The target was a CobQ/CobB/MinD/ParA nucleotide binding domain-containing protein from Actinomycetota. The site lay across a helix, short strands and neighboring loops, mixing nonpolar side chains with charged groups and exposed backbone.

Target sequence, possibly a single domain: MFLCWSAKGGSGTTVVAASLALVLSHRRPTVLVDLAADAPAALGIAEPSGPGVVDWLASPTADAAALWRLATPATDTLQLLPRGQQTASTGLRWAELAAVLGEYDGTVVIDAGTGTPPSTLFEAATHRLLVTRPCYLALRRAVGCGVQPTGVVLVAEPGRALGARDVERALGAPVLAELPYDPAVARAVDAGLLATRLPRSLAHQIGQQVLRDAA

The binder was a 122-residue nanobody, starting from this sequence: EVQLVESGGGLVQPGGSLTLSCAASGFAFGNYAMAWYRQAPGKKRELVAGIFFFGSTEYADSVKGRFTISRDNAKNSVYLQMNSLRAEDTAVYYCAAGRSPSSLGIDSFDYWGQGTLVTVSS

Predicted structure:
């Protein structure tokens, strides 16, 4: 189970999570869990109008099958569990979600968005991927969260002097991938074409780093 | 090109067992719900058993406890183990594939096999 999160908004978490899910879906059945609500737009699919994962989390009686029935096909190889409409922030069944997702015979990628993920979900993930830009404020926030990623996905930012080594020292975790500044990625996301036109540089970085360095 | 190829049908005595297999190609099998439907002469095609992409199963009441559906995503195959067969199980059995995570109704299936005949008689 892969959990993608960031300490600061605008760090590219949804692009990383969606791209990772797309790459993995060509090897095994894959589900992308969208807690940030941005994945449908990034993937170019219609916004789901019904209940989603947070609606399930807020329901005291919904079972595991009820969660999976919320899925919608994102591509021929990828299923999406959308965030849904519920806005509740407390009393959510995070431990039960982690248990249900852990029983899936396939790959789960979670787009946890911005902010410290729920502790039970974080601890259940085998790959805890912090998505960050190489800037001092983002790194200070990430250190201040008090949680330890298993790896870092560094999203390049023009004009920044901090390198992968600086990030590794600050976070105490390896930089698994450096996503270069690439206008083609930005255009694909803006046009909702990530699922059909995953740029080669992004696919190469994710495929090489995530599939090899997960140990 | 999508293909669903059923095998394992044949003649069997009442109380006997058969295993049906369906080999799939041309689509992302692991993301599809798979089902077995059957059609006896002069009757409508009816659901026998289905299995969603997440592994949950459903059975027609007439076969519960006697039939078991399973899938092997590594082999792109779905199976129907049929035990305690009865004369009323005689039908052509069809493999079907669809993308719905919530429905196994006939209209939710995009792809169908050619069918395999199962005859249960003395």
């Amino acid at each position: 189970m892969f959990l993608c999160w960031s300490a600061k908004g605008g760090s590219g978490t949804t692009v990383v999570a969606a791209s990772l899910a797309l790459v993995l879906s060509h090897r095994r059945p894959t589900v992308l869990v969208d807690l940030a609500a941005d994945a449908p737009a990034a993937l170019g699919i219609a916004e789901p109008s019904g209940p989603g994962v947070v609606d399930w989390l807020a329901s005291p009686t919904a079972d595991a099958a009820a969660l999976w029935r919320l899925a919608t096909p994102a591509t021929d190889t990828l299923q999406l569990l959308p965030r849904g409409q519920q806005t509740a922030s407390t009393g959510l069944r995070w431990a039960e979600l982690a248990a249900v997702l852990g029983e899936y015979d396939g790959t789960v990628v979670i787009d946890a968005g911005t902010g410290t993920p729920p502790s039970t979900l974080f601890e259940a993930a085998t790959h805890r991927l912090l998505v960050t830009r190489p800037c001092y404020l983002a790194l200070r926030r990430a250190v201040g969260c008090g949680v330890q990623p298993t790896g870092v996905v560094l999203v390049a930012e023009p004009g920044r002097a901090l390198g992968a080594r600086d990030v590794e020292r600050a976070l105490g975790a390896p930089v698994l991938a450096e996503l270069p500044y690439d206008p083609a990625v930005a255009r694909a996301v803006d046009a909702g074409l990530l699922a059909t036109r995953l740029p080669r540089s992004l696919a190469h970085q994710i495929g090489q780093q995530v599939l090899r360095d997960a140990a | 090109e999508v293909q669903l190829v059923e095998s394992g049908g044949g003649l069997v005595q009442p109380g006997g067992s058969l295993t049906l297999s369906c080999a799939a190609s041309g689509f992302a099998f692991g993301n599809y719900a798979m089902a077995w439907y059957r059609q006896a002469p002069g009757k409508k095609r009816e659901l026998v058993a289905g299995i969603f992409f997440f592994g949950s199963t459903e059975y027609a009441d007439s076969v519960k406890g006697r039939f078991t559906i399973s899938r092997d995503n590594a082999k792109n195959s779905v199976y129907l183990q049929m035990n305690s067969l009865r004369a009323e199980d005689t039908a052509v059995y069809y493999c079907a594939a669809g993308r719905s995570p919530s429905s196994l109704g006939i209209d939710s299936f995009d792809y169908w096999g050619q069918g395999t005949l199962v005859t249960v008689s003395s």

Every structure and binding effect described here was computed rather than measured. Numbering is sequential along each chain, with no antibody scheme, and residues are the nanobody's unless marked as the target's. Each design was compared with the template, the best design up to that point.

The first design made G30W in CDR1, where glycine only grazed target P29. Against the starting template, it likely won on binding. The tryptophan lay against target R28 and P29 and hydrogen-bonded to the backbone of target T77, apparently filling unused space. G30W entered the template.

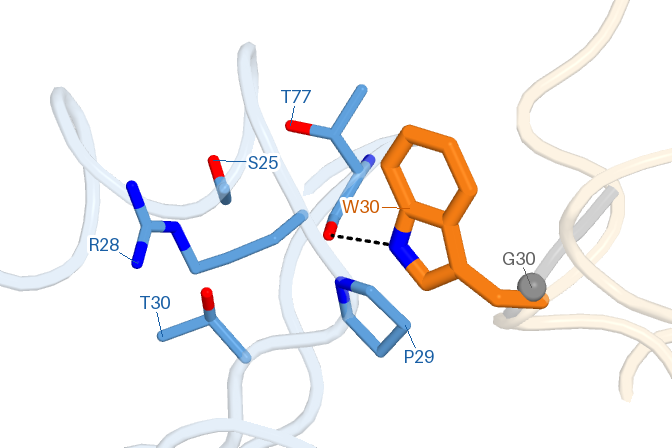
G30W near target R28, P29 and T77, with the old side chain gray, the new one orange and target residues blue. Each close-up shows one of several predicted models, with close polar atoms joined by dashes; only those that persist from model to model count as bonds in the text.

Next, F53R in CDR2 was paired with P101E in CDR3. F53 had rested on target A71, Q79 and Y104, and P101 on target R69 and A71. Predicted affinity fell sharply, and no reliable complex emerged. Placing a charge in the largely nonpolar seat of F53 may have been costly, though the mutations were not separated.

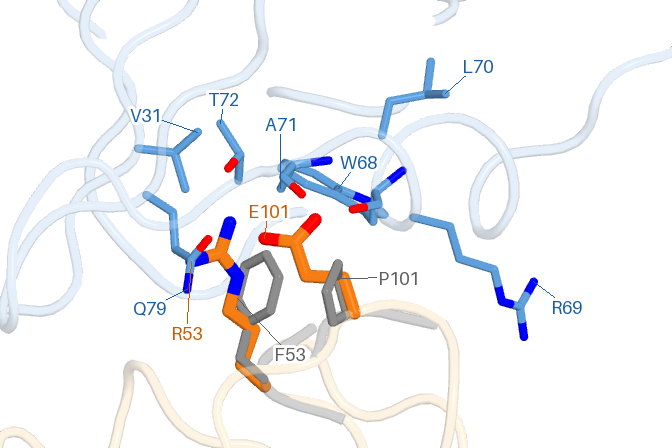
F53R and P101E overlaid on the template's pose, near target R69, A71 and Q79.

N31K replaced a CDR1 asparagine that hydrogen-bonded to the backbone of target D76 and contacted target T77 and Q79. The computed verdict was a severely impaired binder, with no trustworthy placement. Lysine was probably too long for this close fit against the target's main chain.

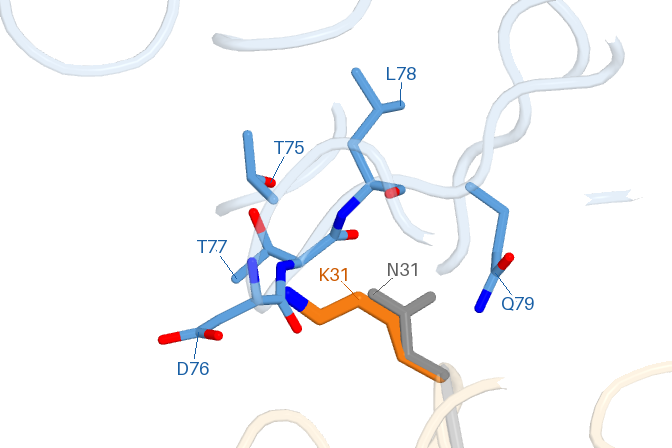
N31K overlaid on the template's pose, near target D76, T77 and Q79.

P101K changed the proline lying on target R69 and A71. It was a predicted loss for binding. The new residue formed hydrogen bonds with both, but N31 lost its backbone bond to target Q79 and R99 left target P73. Accommodating lysine may have shifted the rest of the interface.

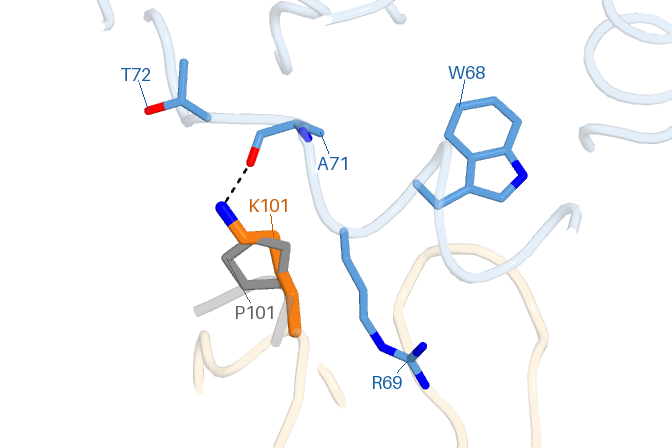
P101K beside target R69 and A71.

A28T and W30S came together in CDR1, where A28 touched target T77 and W30 spanned target R28, P29 and T77. Against the template, the pair likely lost heavily on binding. The complex could not be modelled with confidence. Removal of the large ring was a plausible cause, although the threonine could have contributed.

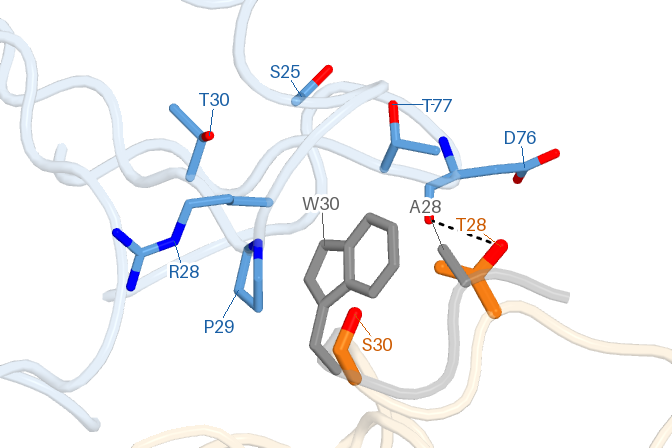
A28T and W30S near target R28, P29 and T77.

R99Q altered a CDR3 arginine that touched target P73 and formed a salt bridge with target D76. Affinity was expected to stay put. Glutamine kept the proline contact without the salt bridge, suggesting that the charge pair added little. The template retained R99.

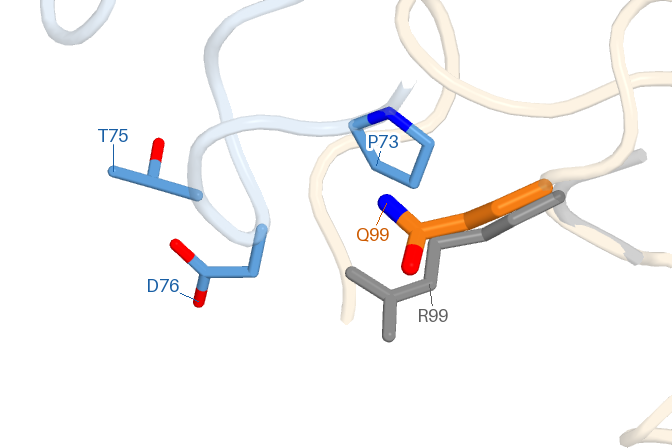
R99Q beside target P73 and D76.

Another design combined N31T, at the contact with target D76, T77 and Q79, and P101Y, at the contact with target R69 and A71. The prediction was an equivalent binder, and neither mutation was kept. Threonine preserved the backbone bond to target Q79 but lost the bond to target D76, while tyrosine reached target T72, P73 and Q79. A loss and a gain may have cancelled.

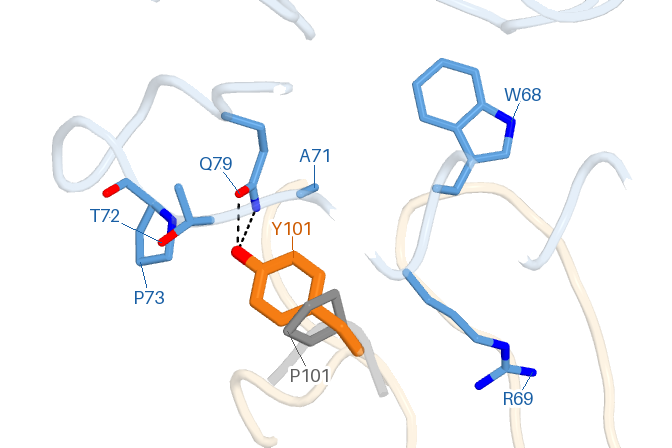
P101Y near target A71, T72, P73 and Q79.

A28G and S102R replaced an alanine touching target T77 and a CDR3 serine touching target R69. Together they were a predicted gain for binding. The G28 backbone and Y32 now hydrogen-bonded to target D76, which gave up its salt bridge with R99, and R102 bonded to the backbone of target R69. Glycine may have let CDR1 settle closer while arginine added reach, but neither could be credited alone. Both joined the template.

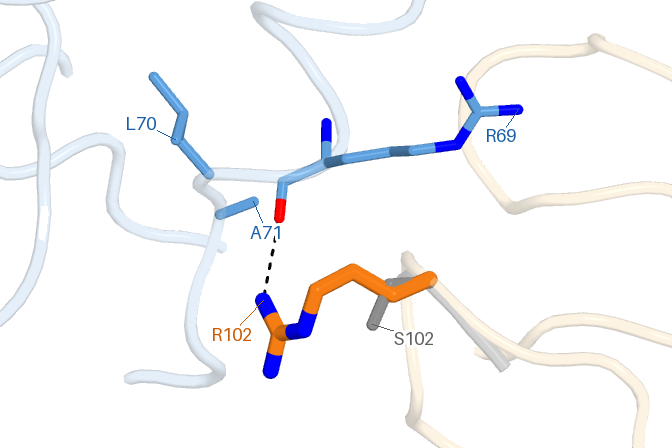
S102R beside target R69, L70 and A71.

F27Y added a hydroxyl to a CDR1 ring that only brushed target D76. Against the updated template, it likely lost on binding. Tyrosine reached target H26 and T77 and the R99 salt bridge returned, but G28 and Y32 lost their bonds to target D76. Those bonds seemed worth more than their replacements.

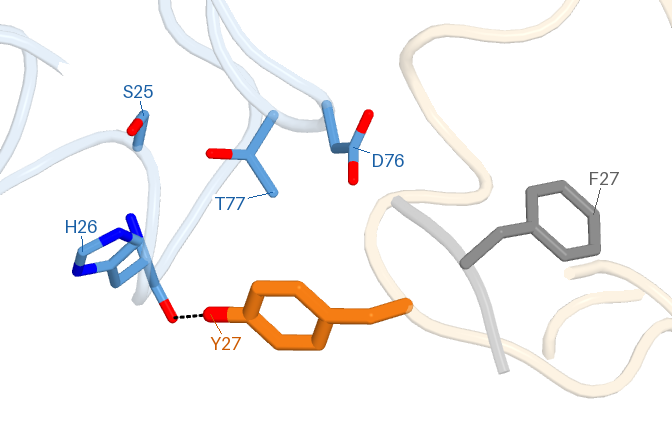
F27Y near target H26, D76 and T77.

With P101S, at a proline now resting on target R69 alone, predicted affinity held about level. Serine bonded to the backbone of target R69 and A71, while E58 in CDR2 lost its salt bridge with target R69, perhaps an even exchange. The mutation was not carried forward.

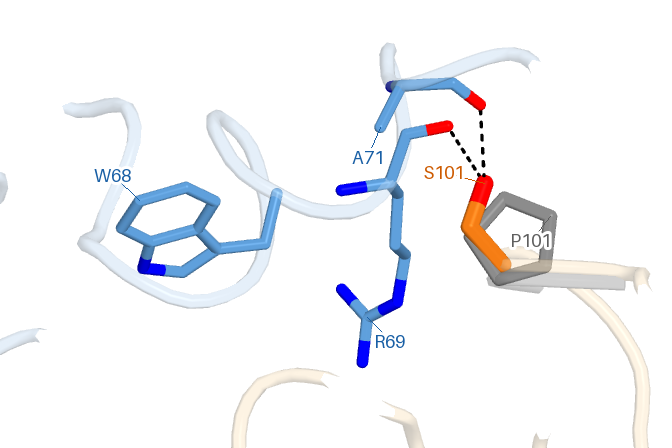
P101S beside target R69 and A71.

W30E put an acid in place of the ring covering target R28, P29 and T77. The modelled verdict was a much poorer binder, lacking any convincing pose. Despite the nearby target arginine, this patch appeared to need broad contact more than an opposite charge.

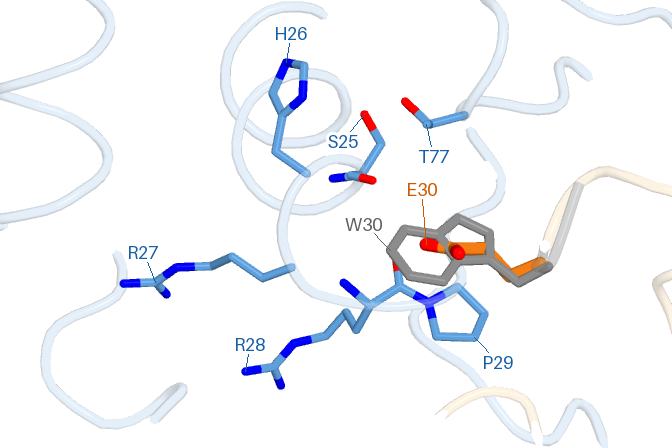
W30E overlaid on the template's pose, near target R28, P29 and T77.

G28A and P101R changed the glycine bonded to target D76 and the proline on target R69. The combination was a large predicted loss. Alanine touched target T77 instead, arginine bonded to the backbone of target A71, and N31 lost contacts with target T75, D76 and Q79. Either mutation might have loosened CDR1, although the disturbance at N31 recalled P101K.

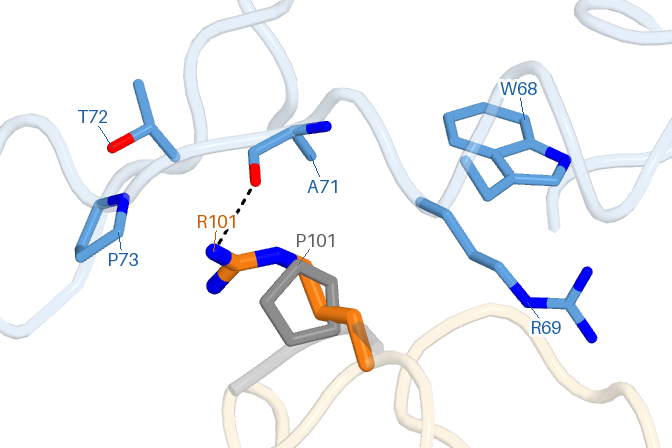
P101R near target R69, A71 and T72.

N31D was tried with R102W. N31 had been nestled along target T75 to Q79, and R102 had bonded to the backbone of target R69. This design likely lost to the template by a wide margin, and its placement was uncertain. Aspartate lacks the amide's hydrogen-bond donor and might have repelled target D76, but the bulky tryptophan could also have been responsible.

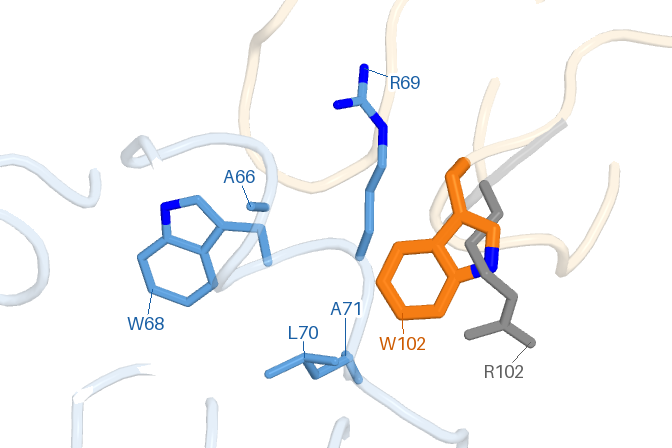
R102W overlaid on the template's pose, near target R69 and L70.

P101N exchanged the proline on target R69 for a small amide. Predicted affinity increased. Asparagine hydrogen-bonded to both the backbone of target A71 and target Q79, and F53 gained contact with target V31. No other residue tried at 101 was seen to make both bonds, which may explain the advantage. P101N became part of the template.

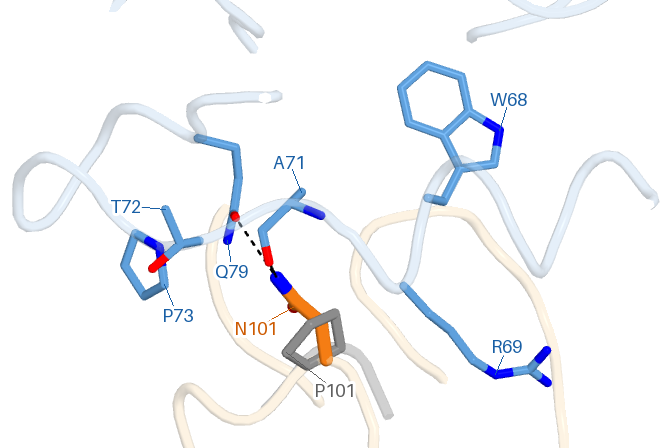
P101N near target R69, A71 and Q79.

R102F replaced the arginine that lay along target R69 and bonded to its backbone. The computed result was a greatly weakened binder. Phenylalanine kept the contact but could not supply the hydrogen bond, and F53 drew away from target V31. The polar tip of arginine therefore seemed important.

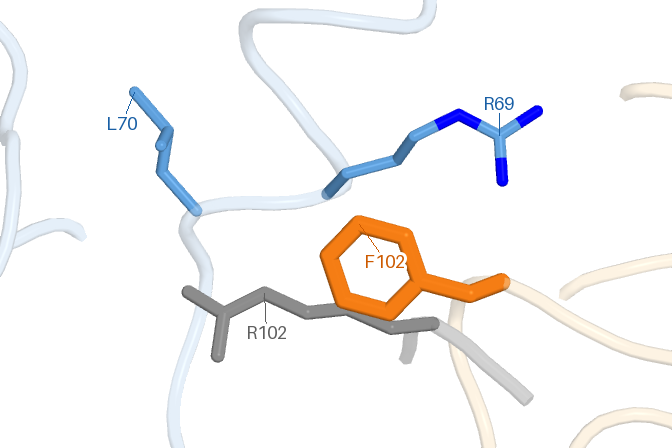
R102F beside target R69 and L70.

F54Y, at a CDR2 ring touching target A65 and W68 on the helix, was predicted to be binding-neutral. Tyrosine stayed on target W68, suggesting that the aromatic contact mattered most here. The template kept F54.

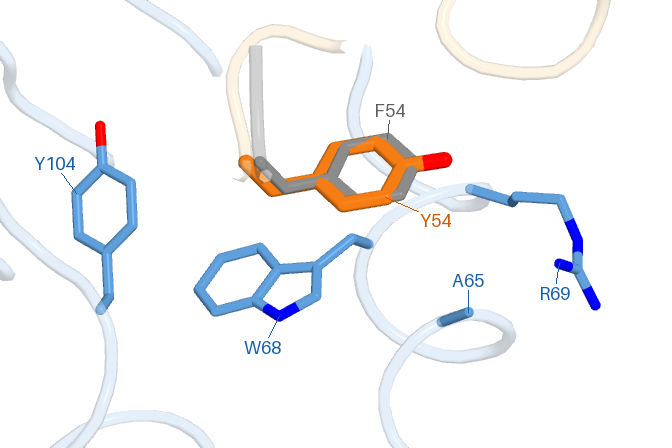
F54Y near target A65 and W68.

G28R added a long side chain where the glycine backbone bonded to target D76. Against the template, it likely lost on binding. Arginine touched target D76 and T77 without forming a salt bridge, and the bonds from position 28 and Y32 to that aspartate disappeared. The side chain probably obstructed the loop's close approach.

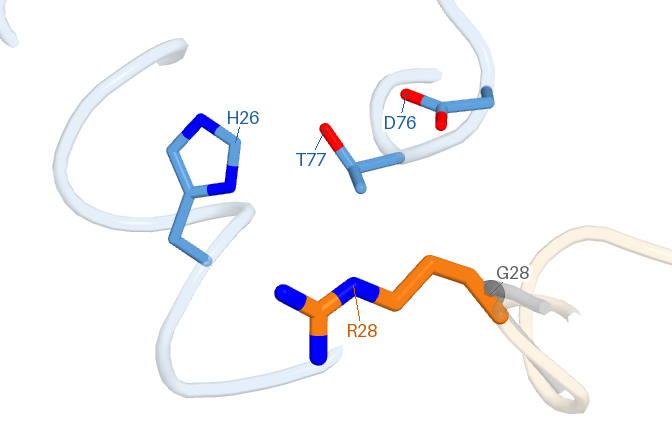
G28R beside target D76 and T77.

W30M and N31I changed neighbors that together covered target R27 to P29 and T75 to Q79. Predicted affinity dropped steeply. Methionine reached only target P29, isoleucine could form no side-chain hydrogen bonds, and G28 and Y32 lost their bonds to target D76. Nonpolar bulk seemed a poor substitute for this network, though each mutation's share was unknown.

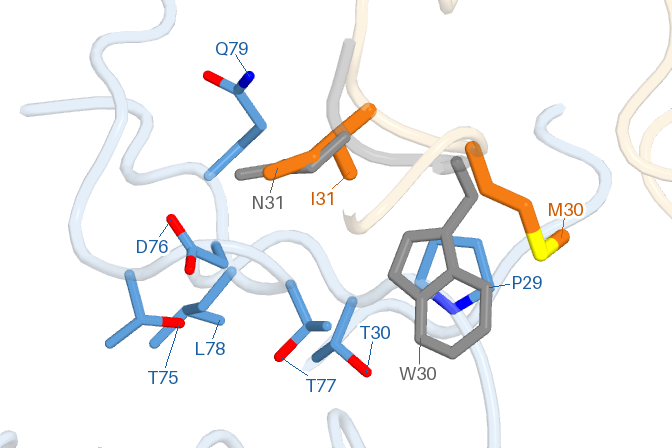
W30M and N31I near target P29, T77, L78 and Q79.

The best design overall carried A28G, G30W, P101N and S102R. It was predicted to bind far better than the starting nanobody, with moderate confidence in the modelled interface.

Its sequence: EVQLVESGGGLVQPGGSLTLSCAASGFGFWNYAMAWYRQAPGKKRELVAGIFFFGSTEYADSVKGRFTISRDNAKNSVYLQMNSLRAEDTAVYYCAAGRSNRSLGIDSFDYWGQGTLVTVSS

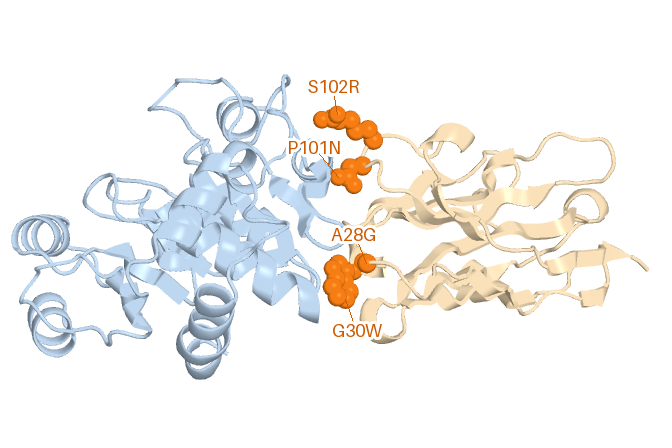
The whole final complex, with the target pale blue, the binder pale orange and side chains that differ from the start as orange spheres.

The predictions favored a CDR1 fitted closely to the target's loops: glycine at 28 and tyrosine at 32 bonding to target D76, tryptophan at 30 spread over target R27 to P29, and asparagine at 31 bonding along target T75 to Q79. In CDR2 they favored aromatic rings at 53 and 54 against target W68, with either phenylalanine or tyrosine at 54. In CDR3 they favored a short amide at 101 bridging target A71 and Q79, and arginine at 102 reaching the backbone of target R69, while a salt bridge from 99 appeared dispensable.

They disfavored tyrosine at 27, a long side chain at 28, loss of the ring at 30, charge at 31 or 101 and an aromatic ring at 102. Charge at 53 was also suspect, though tried only in a pair. New contacts generally did not pay when they cost CDR1 its hydrogen bonds.